The target is a bacterial aspartic protease of clan AA, possibly just one domain of the full protein. The binding site centres on a strand, with a neighbouring helix and nearby loops completing the surface.

Target sequence: MISGFVSSHDEAIIELNVRGPGSRSLSVEAVIDTGFNRSLTLPHDQIEILGLEWRSRGQALLADGTVSVFDVYDATVDWNGEQRSLEIHEADSTPLVGMELIKGYELRIQVTEGGAVTLERLS

Starting sequence of the 68-residue minibinder: QKHFKSKADLKMEKYLRKKLGASDDEDIEILEVIMKASNKTELHVTFEFNGKTQEAWVPVKEYLKVKV

In silico complex, binder last:
Amino acid sequence: MISGFVSSHDEAIIELNVRGPGSRSLSVEAVIDTGFNRSLTLPHDQIEILGLEWRSRGQALLADGTVSVFDVYDATVDWNGEQRSLEIHEADSTPLVGMELIKGYELRIQVTEGGAVTLERLS
Amino acid sequence: QKHFKSKADLKMEKYLRKKLGASDDEDIEILEVIMKASNKTELHVTFEFNGKTQEAWVPVKEYLKVKV
């Protein structure tokens, strides 16, 4: 079971450990974003600190008609007591946890400041 | 340089050489770098310098400014 809390800004927050090469690690507070269909975003500075290995570059057409370019990196996270390889999408925002990472879990949010956030494995 | 040091480790080594006053001939090897959510302003670095294992707390902003 993974546990978190609802912040004073009404965001569901969890903490996870992200690992890079050369015994680099970072404790990350991330917002659960069910509108994000990938695994995890990190800002550039955290990717640089971890020394993450670049994998690819993609483009997305934003609603305002502009093209956003984003880089993708490989990392490992500690997830529910196990190490899990995943892709990191670079984004200039608070780190986001997406549906791909929480797939197979029941997400429960008590939506009030200080409310409980829990992820429990389905099965 | 032997094979590769990652860009991240080269940046950390360059910072530590300046802070320690180390010459280019003195070996620095980065062993571990940790940043905890409870202290996002500093990196806890374990490294080997002249055969001895040492620790340093490196300000994140100073680390990010290093160019390699």

All structures and effects on binding described here are computed, not measured.

In the starting model, the binder lays its first strand alongside the target's, with V33 and M35 making backbone hydrogen bonds to target S23, S25 and S27. Binder A8, D9, V33 and Y63 surround target R24. On the target's helix, I49 meets binder M35, L43 and Y63, while E48 meets binder K11 and L64. Each round alters the current lead, meaning the best design so far, and is judged against it.

Round 1 makes the change I30N in the binder's first strand. The model suggests that it leaves affinity for the target far lower than before. I30 only grazes target R24, yet with asparagine there the binder cannot be placed reliably. So faint a contact hardly explains the loss. Isoleucine suits strands much better than asparagine does, so it may be supporting the binder's own fold.

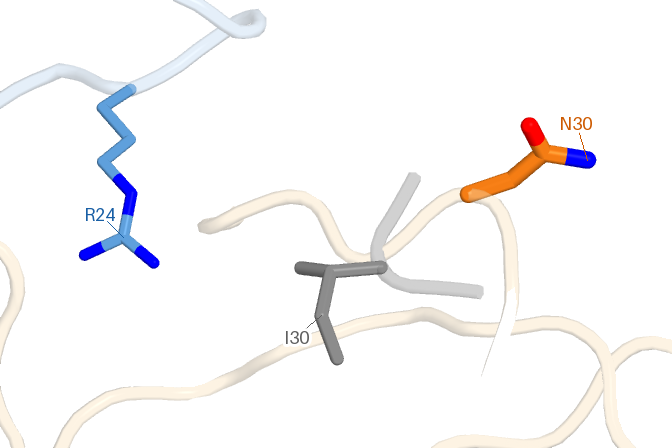
I30N near target R24, with the variant laid onto the earlier pose, the old side chain in gray, the new one in orange and the target's residues in blue. Each close-up shows one of several predicted models, with close polar atoms joined by dashes; some don't hold up in repeat predictions, and the text doesn't count them.

Round 2 tries V33Q, further along that strand. Honestly, this mutant looks like a step backward in predicted binding. V33 pairs its backbone with target S23 and S25 and rests against R24, whereas the variant has no dependable bound arrangement. Glutamine has the same backbone groups, so the likely cost is losing a compact, branched side chain that steadies the strand and fits against the arginine.

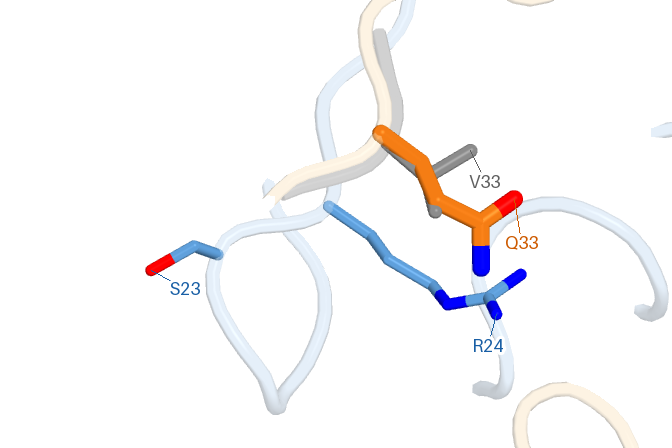
V33Q overlaid on the earlier pose, with target S23 and R24.

Round 3 tests E32Q next door. Our calculations indicate that it is about neutral toward complex formation. Binder E32 lies against target S23, and glutamine brushes the same serine more lightly. The two side chains are nearly the same shape, which suggests that the negative charge matters little here. The starting design remains the current lead.

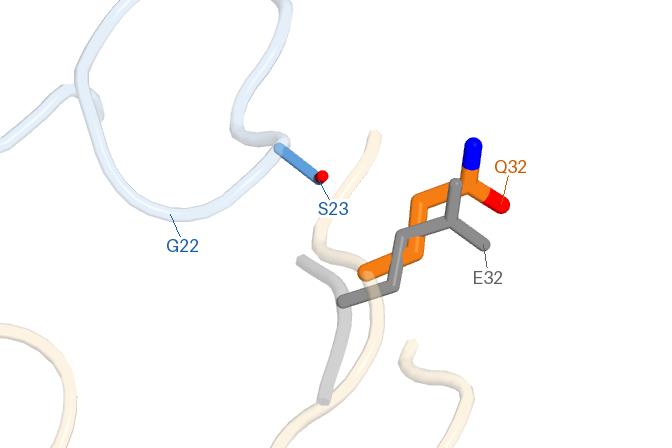
E32Q beside target G22 and S23.

Round 4 brings A37L, in the loop after the binder's first strand. Predicted binding affinity turns out higher. Alanine reaches only target S27, while leucine also covers E15, V28 and E29. Even polar residues offer nonpolar surface along their carbon chains, and the longer side chain probably gains by burying some of it. A37L is carried forward.

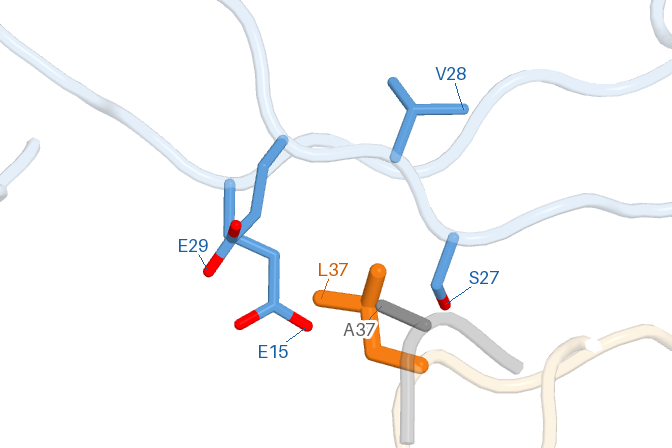
A37L among target E15, S27, V28 and E29.

Round 5 combines A8V in the binder's first helix, E32N in its first strand and L64F in its second helix. Together they mark a large predicted regression from the current lead, and the model finds no convincing complex. Beforehand, A8 nestles against target R24 and hydrogen-bonds to it through the backbone, E32 skims S23, and L64 leans on D45 and E48. Extra bulk at 8 or 64 could crowd the interface, but simultaneous changes cannot tell us which is responsible.

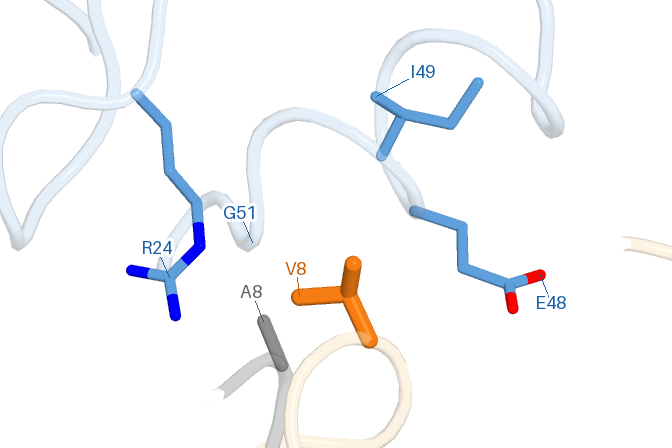
A8V with target R24, E48, I49 and G51.

Round 6 introduces I34T in the binder's first strand. The model suggests that affinity ends up higher than before. Both residues make only glancing contact with target S25, so the contacts do not explain the gain. Threonine keeps the branching that strands favor while being smaller and more polar, which may suit a spot beside a serine. I34T joins the current lead.

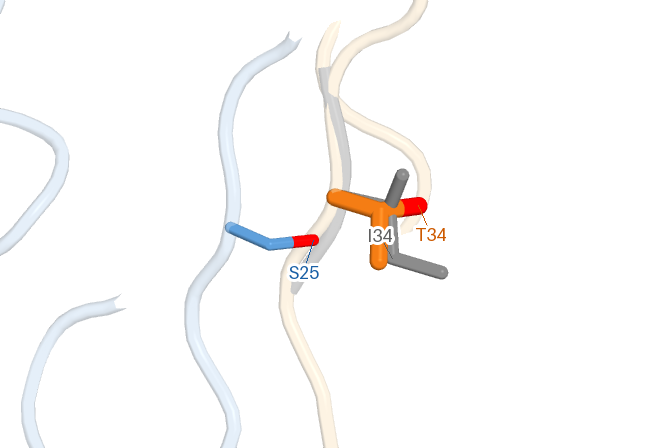
I34T next to target S25.

Round 7 revisits that position with T34F. This mutant looks like a long step backward in the calculations. Phenylalanine presses against target S25 more fully than threonine does, a reminder that more contact need not help. A large ring may sit awkwardly beside the paired strands, a reading consistent with threonine also outperforming isoleucine. T34 stays.

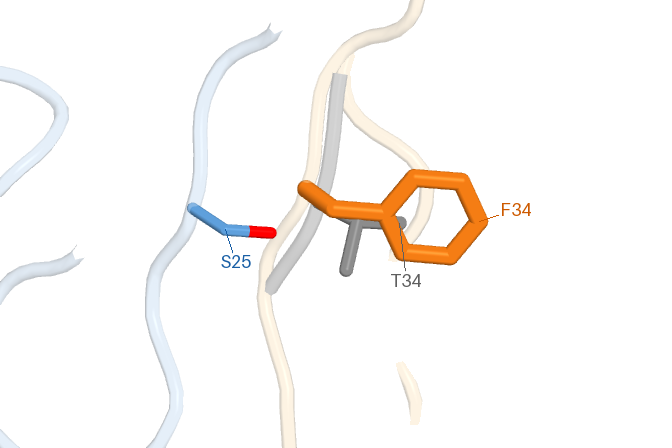
T34F next to target S25.

Round 8 makes K2N, in a loop at the binder's N-terminus. Our calculations indicate essentially no effect on complex formation. Neither lysine nor asparagine keeps any lasting contact with the target, so removing this charge has little to act on.

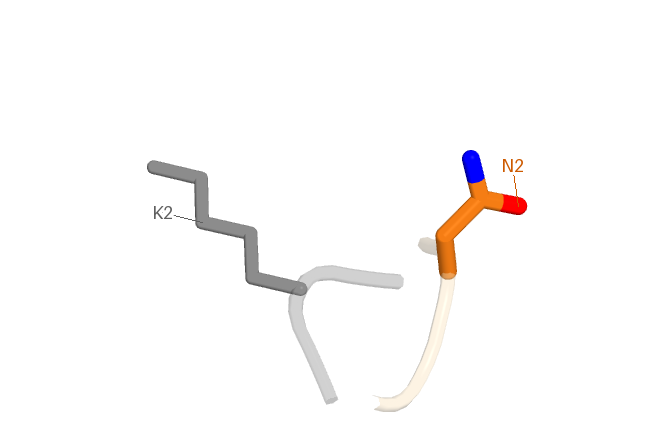
K2N, with the old binder laid onto the new pose and no target residue close enough to draw.

Round 9 tries E42D in the binder's second strand. Computed affinity turns out about the same. The side chain shortens and keeps its charge, and neither version engages the target, even though neighbouring L43 does.

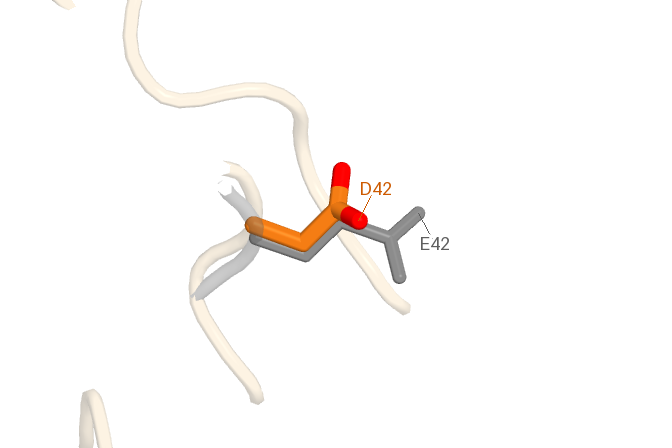
E42D, with no target residue near enough to show.

Round 10 places Q54E in the binder's third strand. The predicted result is no real change from the current lead. This adds a negative charge at a position with no consistent target contact before or after. Like the previous two changes, it is not kept.

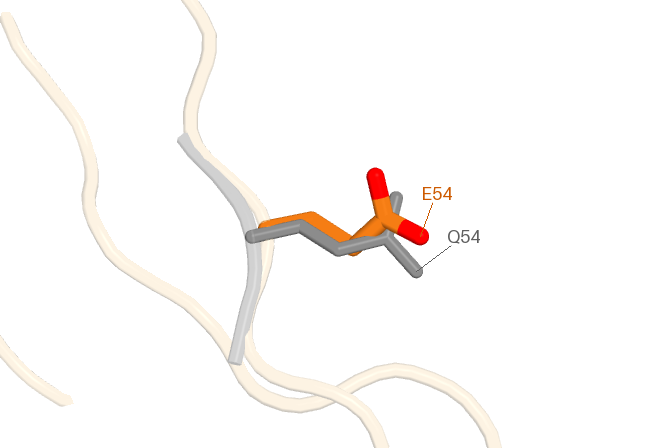
Q54E, with no target residue within drawing range.

Round 11 tests D9L in the binder's first helix. The model suggests that it leaves affinity much lower than before. D9 forms a salt bridge with target R24, and the leucine variant yields no trustworthy docked structure. Leucine offers neither a negative charge nor side-chain hydrogen bonds, so the arginine's lost partner is the natural explanation.

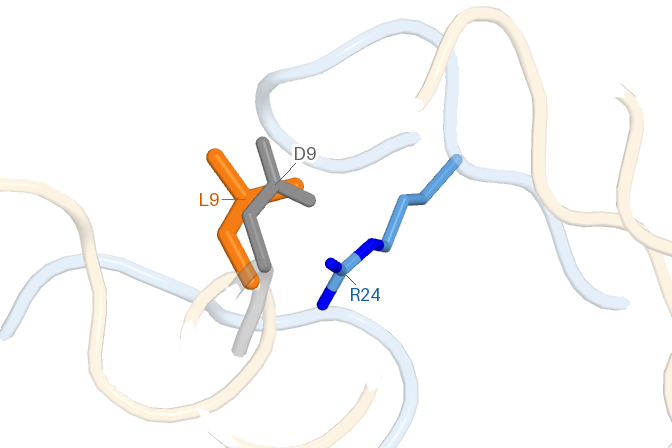
D9L beside target R24.

Round 12 bundles K11P, L31A and L37E. Honestly, the triple mutant looks like a major setback for predicted binding, and its placement on the target is uncertain. In the current lead, K11 forms a salt bridge with target E48, L31 lightly brushes G22 and S23, and L37 covers the patch from E15 to E29. Proline removes the charge and can disrupt the first helix, alanine trims a strand side chain, and glutamate brings acid close to target E15 and E29. Any of these could contribute, and the round does not separate them.

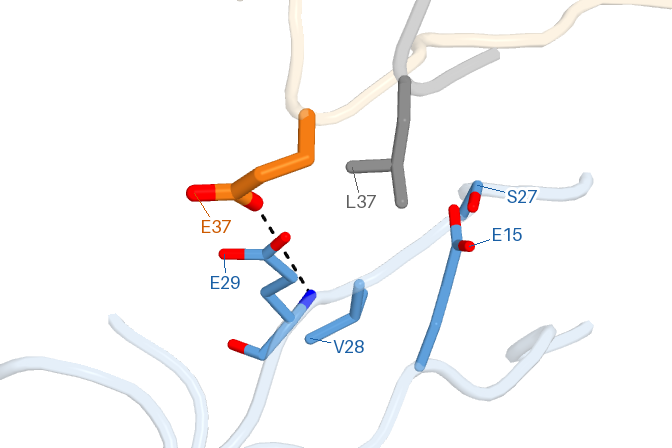
L37E with target E15, S27, V28 and E29.

Round 13 makes A8K on its own. Our calculations indicate that it strongly disfavors complex formation. Lysine keeps alanine's backbone hydrogen bond and contact with target R24, and extends to P21 and G51 as well. However, it puts a long, positive side chain beside a positive arginine, so repulsion or crowding may outweigh the added surface. Crowding would also fit the round containing A8V, though valine was never tested alone.

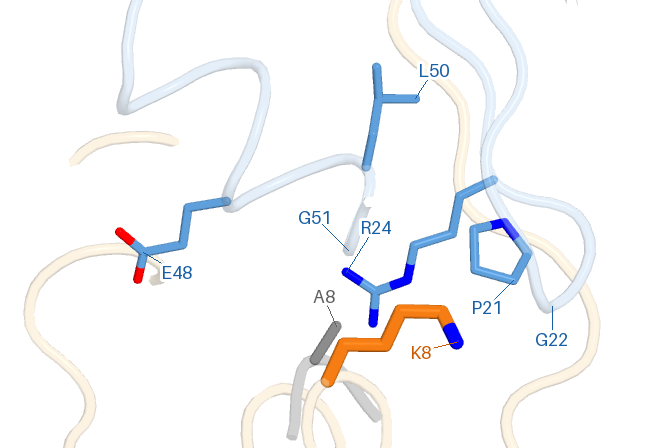
A8K among target P21, G22, R24, E48, L50 and G51.

Round 14 tries L64I in the binder's second helix. Modelled affinity turns out far lower. Leucine lies across target D45 and E48, while the isoleucine variant settles into no reliable binding mode. The two residues are equal in size and similarly hydrophobic, so shape is the likely issue. Isoleucine branches closer to the backbone, which can alter the fit and suits a helix less well.

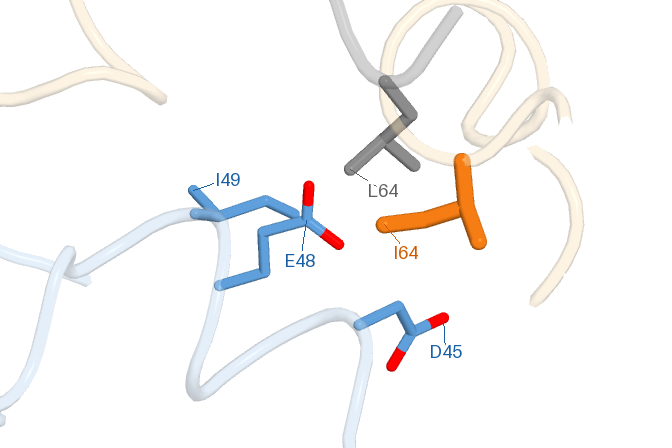
L64I facing target D45, E48 and I49.

Round 15 introduces L37S, a predicted regression from the current lead. Serine hydrogen-bonds to target E15, pairs its backbone with S27 and still touches S27 and E29. It gives up leucine's contact with V28, however, and elsewhere binder A8 no longer sits snugly against R24. The new hydrogen bonds apparently do not repay those losses. As the comparison with alanine also suggests, this position seems to benefit from nonpolar reach.

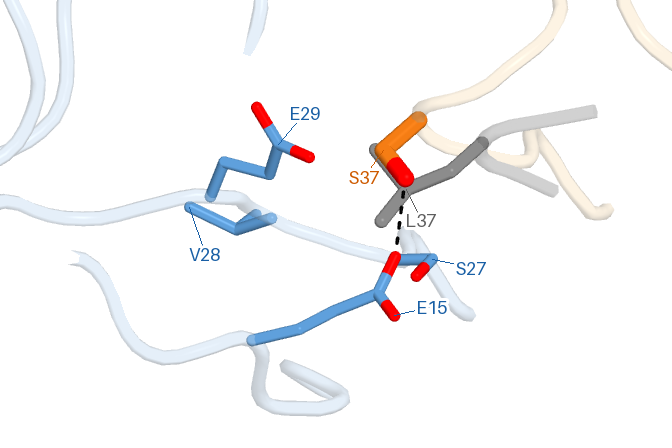
L37S with target E15, S27, V28 and E29.

Round 16 tests E32H. The model suggests that affinity drops below that of the current lead. Histidine rests against target S23 just as glutamate does, so the contacts leave the decline unexplained. Since glutamine is tolerated, the ring's shape is a likelier cause than the missing charge.

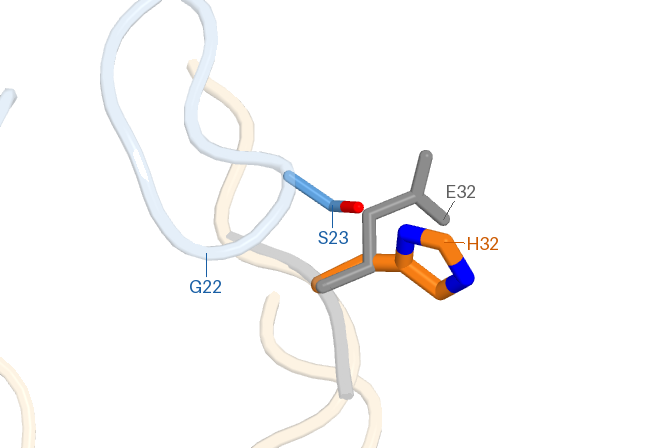
E32H beside target G22 and S23.

Round 17 combines K19R in the binder's first helix, M35Q in its first strand and K36T in the following loop. This mutant looks like an improvement in predicted binding. Position 19 stays clear of the target, and position 36 only skims S27 with either side chain. Q35 preserves methionine's backbone bonds to target S25 and S27 and its contact with L26. Elsewhere, binder V60 comes to rest on target I49. A subtle shift in fit is possible, but no single change can take the credit. All three are carried forward.

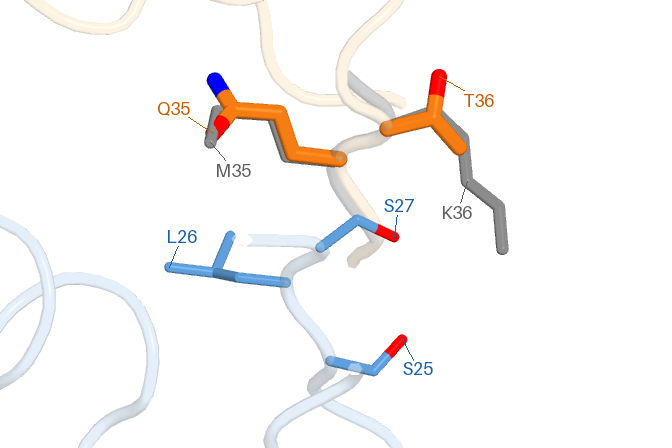
M35Q and K36T along target S25, L26 and S27.

The best design overall carries K19R, I34T, M35Q, K36T and A37L. It is predicted to bind far better than the starting design, and its interface is modelled with confidence.

Final sequence: QKHFKSKADLKMEKYLRKRLGASDDEDIEILEVTQTLSNKTELHVTFEFNGKTQEAWVPVKEYLKVKV

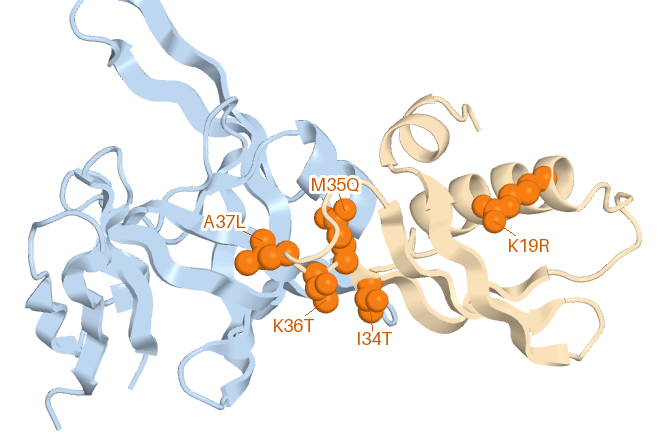
The final complex, with the target in pale blue, the binder in pale orange and the side chains that differ from the start as orange spheres.

For this target, the predictions favor a binder strand that pairs with S23, S25 and S27, here through the backbones of binder residues 31, 33 and 35. Along it, they favor branched hydrophobic side chains at 30 and 33, glutamate or glutamine at 32, and a small threonine at 34, with glutamine accommodated at 35. Just beyond the strand, leucine at 37 is the preferred cover for target E15, S27, V28 and E29.

Around target R24, the favored arrangement is a small residue at binder position 8, an acid at 9 and a hydrogen bond from Y63. On the target's helix, the best model sets binder L43, V60 and Y63 against I49 and pairs K11 with E48, although none of these was varied alone. Leucine is preferred at 64, against target D45 and E48.

The predictions argue against placing a long positive side chain beside target R24 or removing its acidic partner. They also disfavor polar amides at binder positions 30 and 33, rings at 32 and 34, shrinking L37, and even the conservative-looking swap of L64 for isoleucine.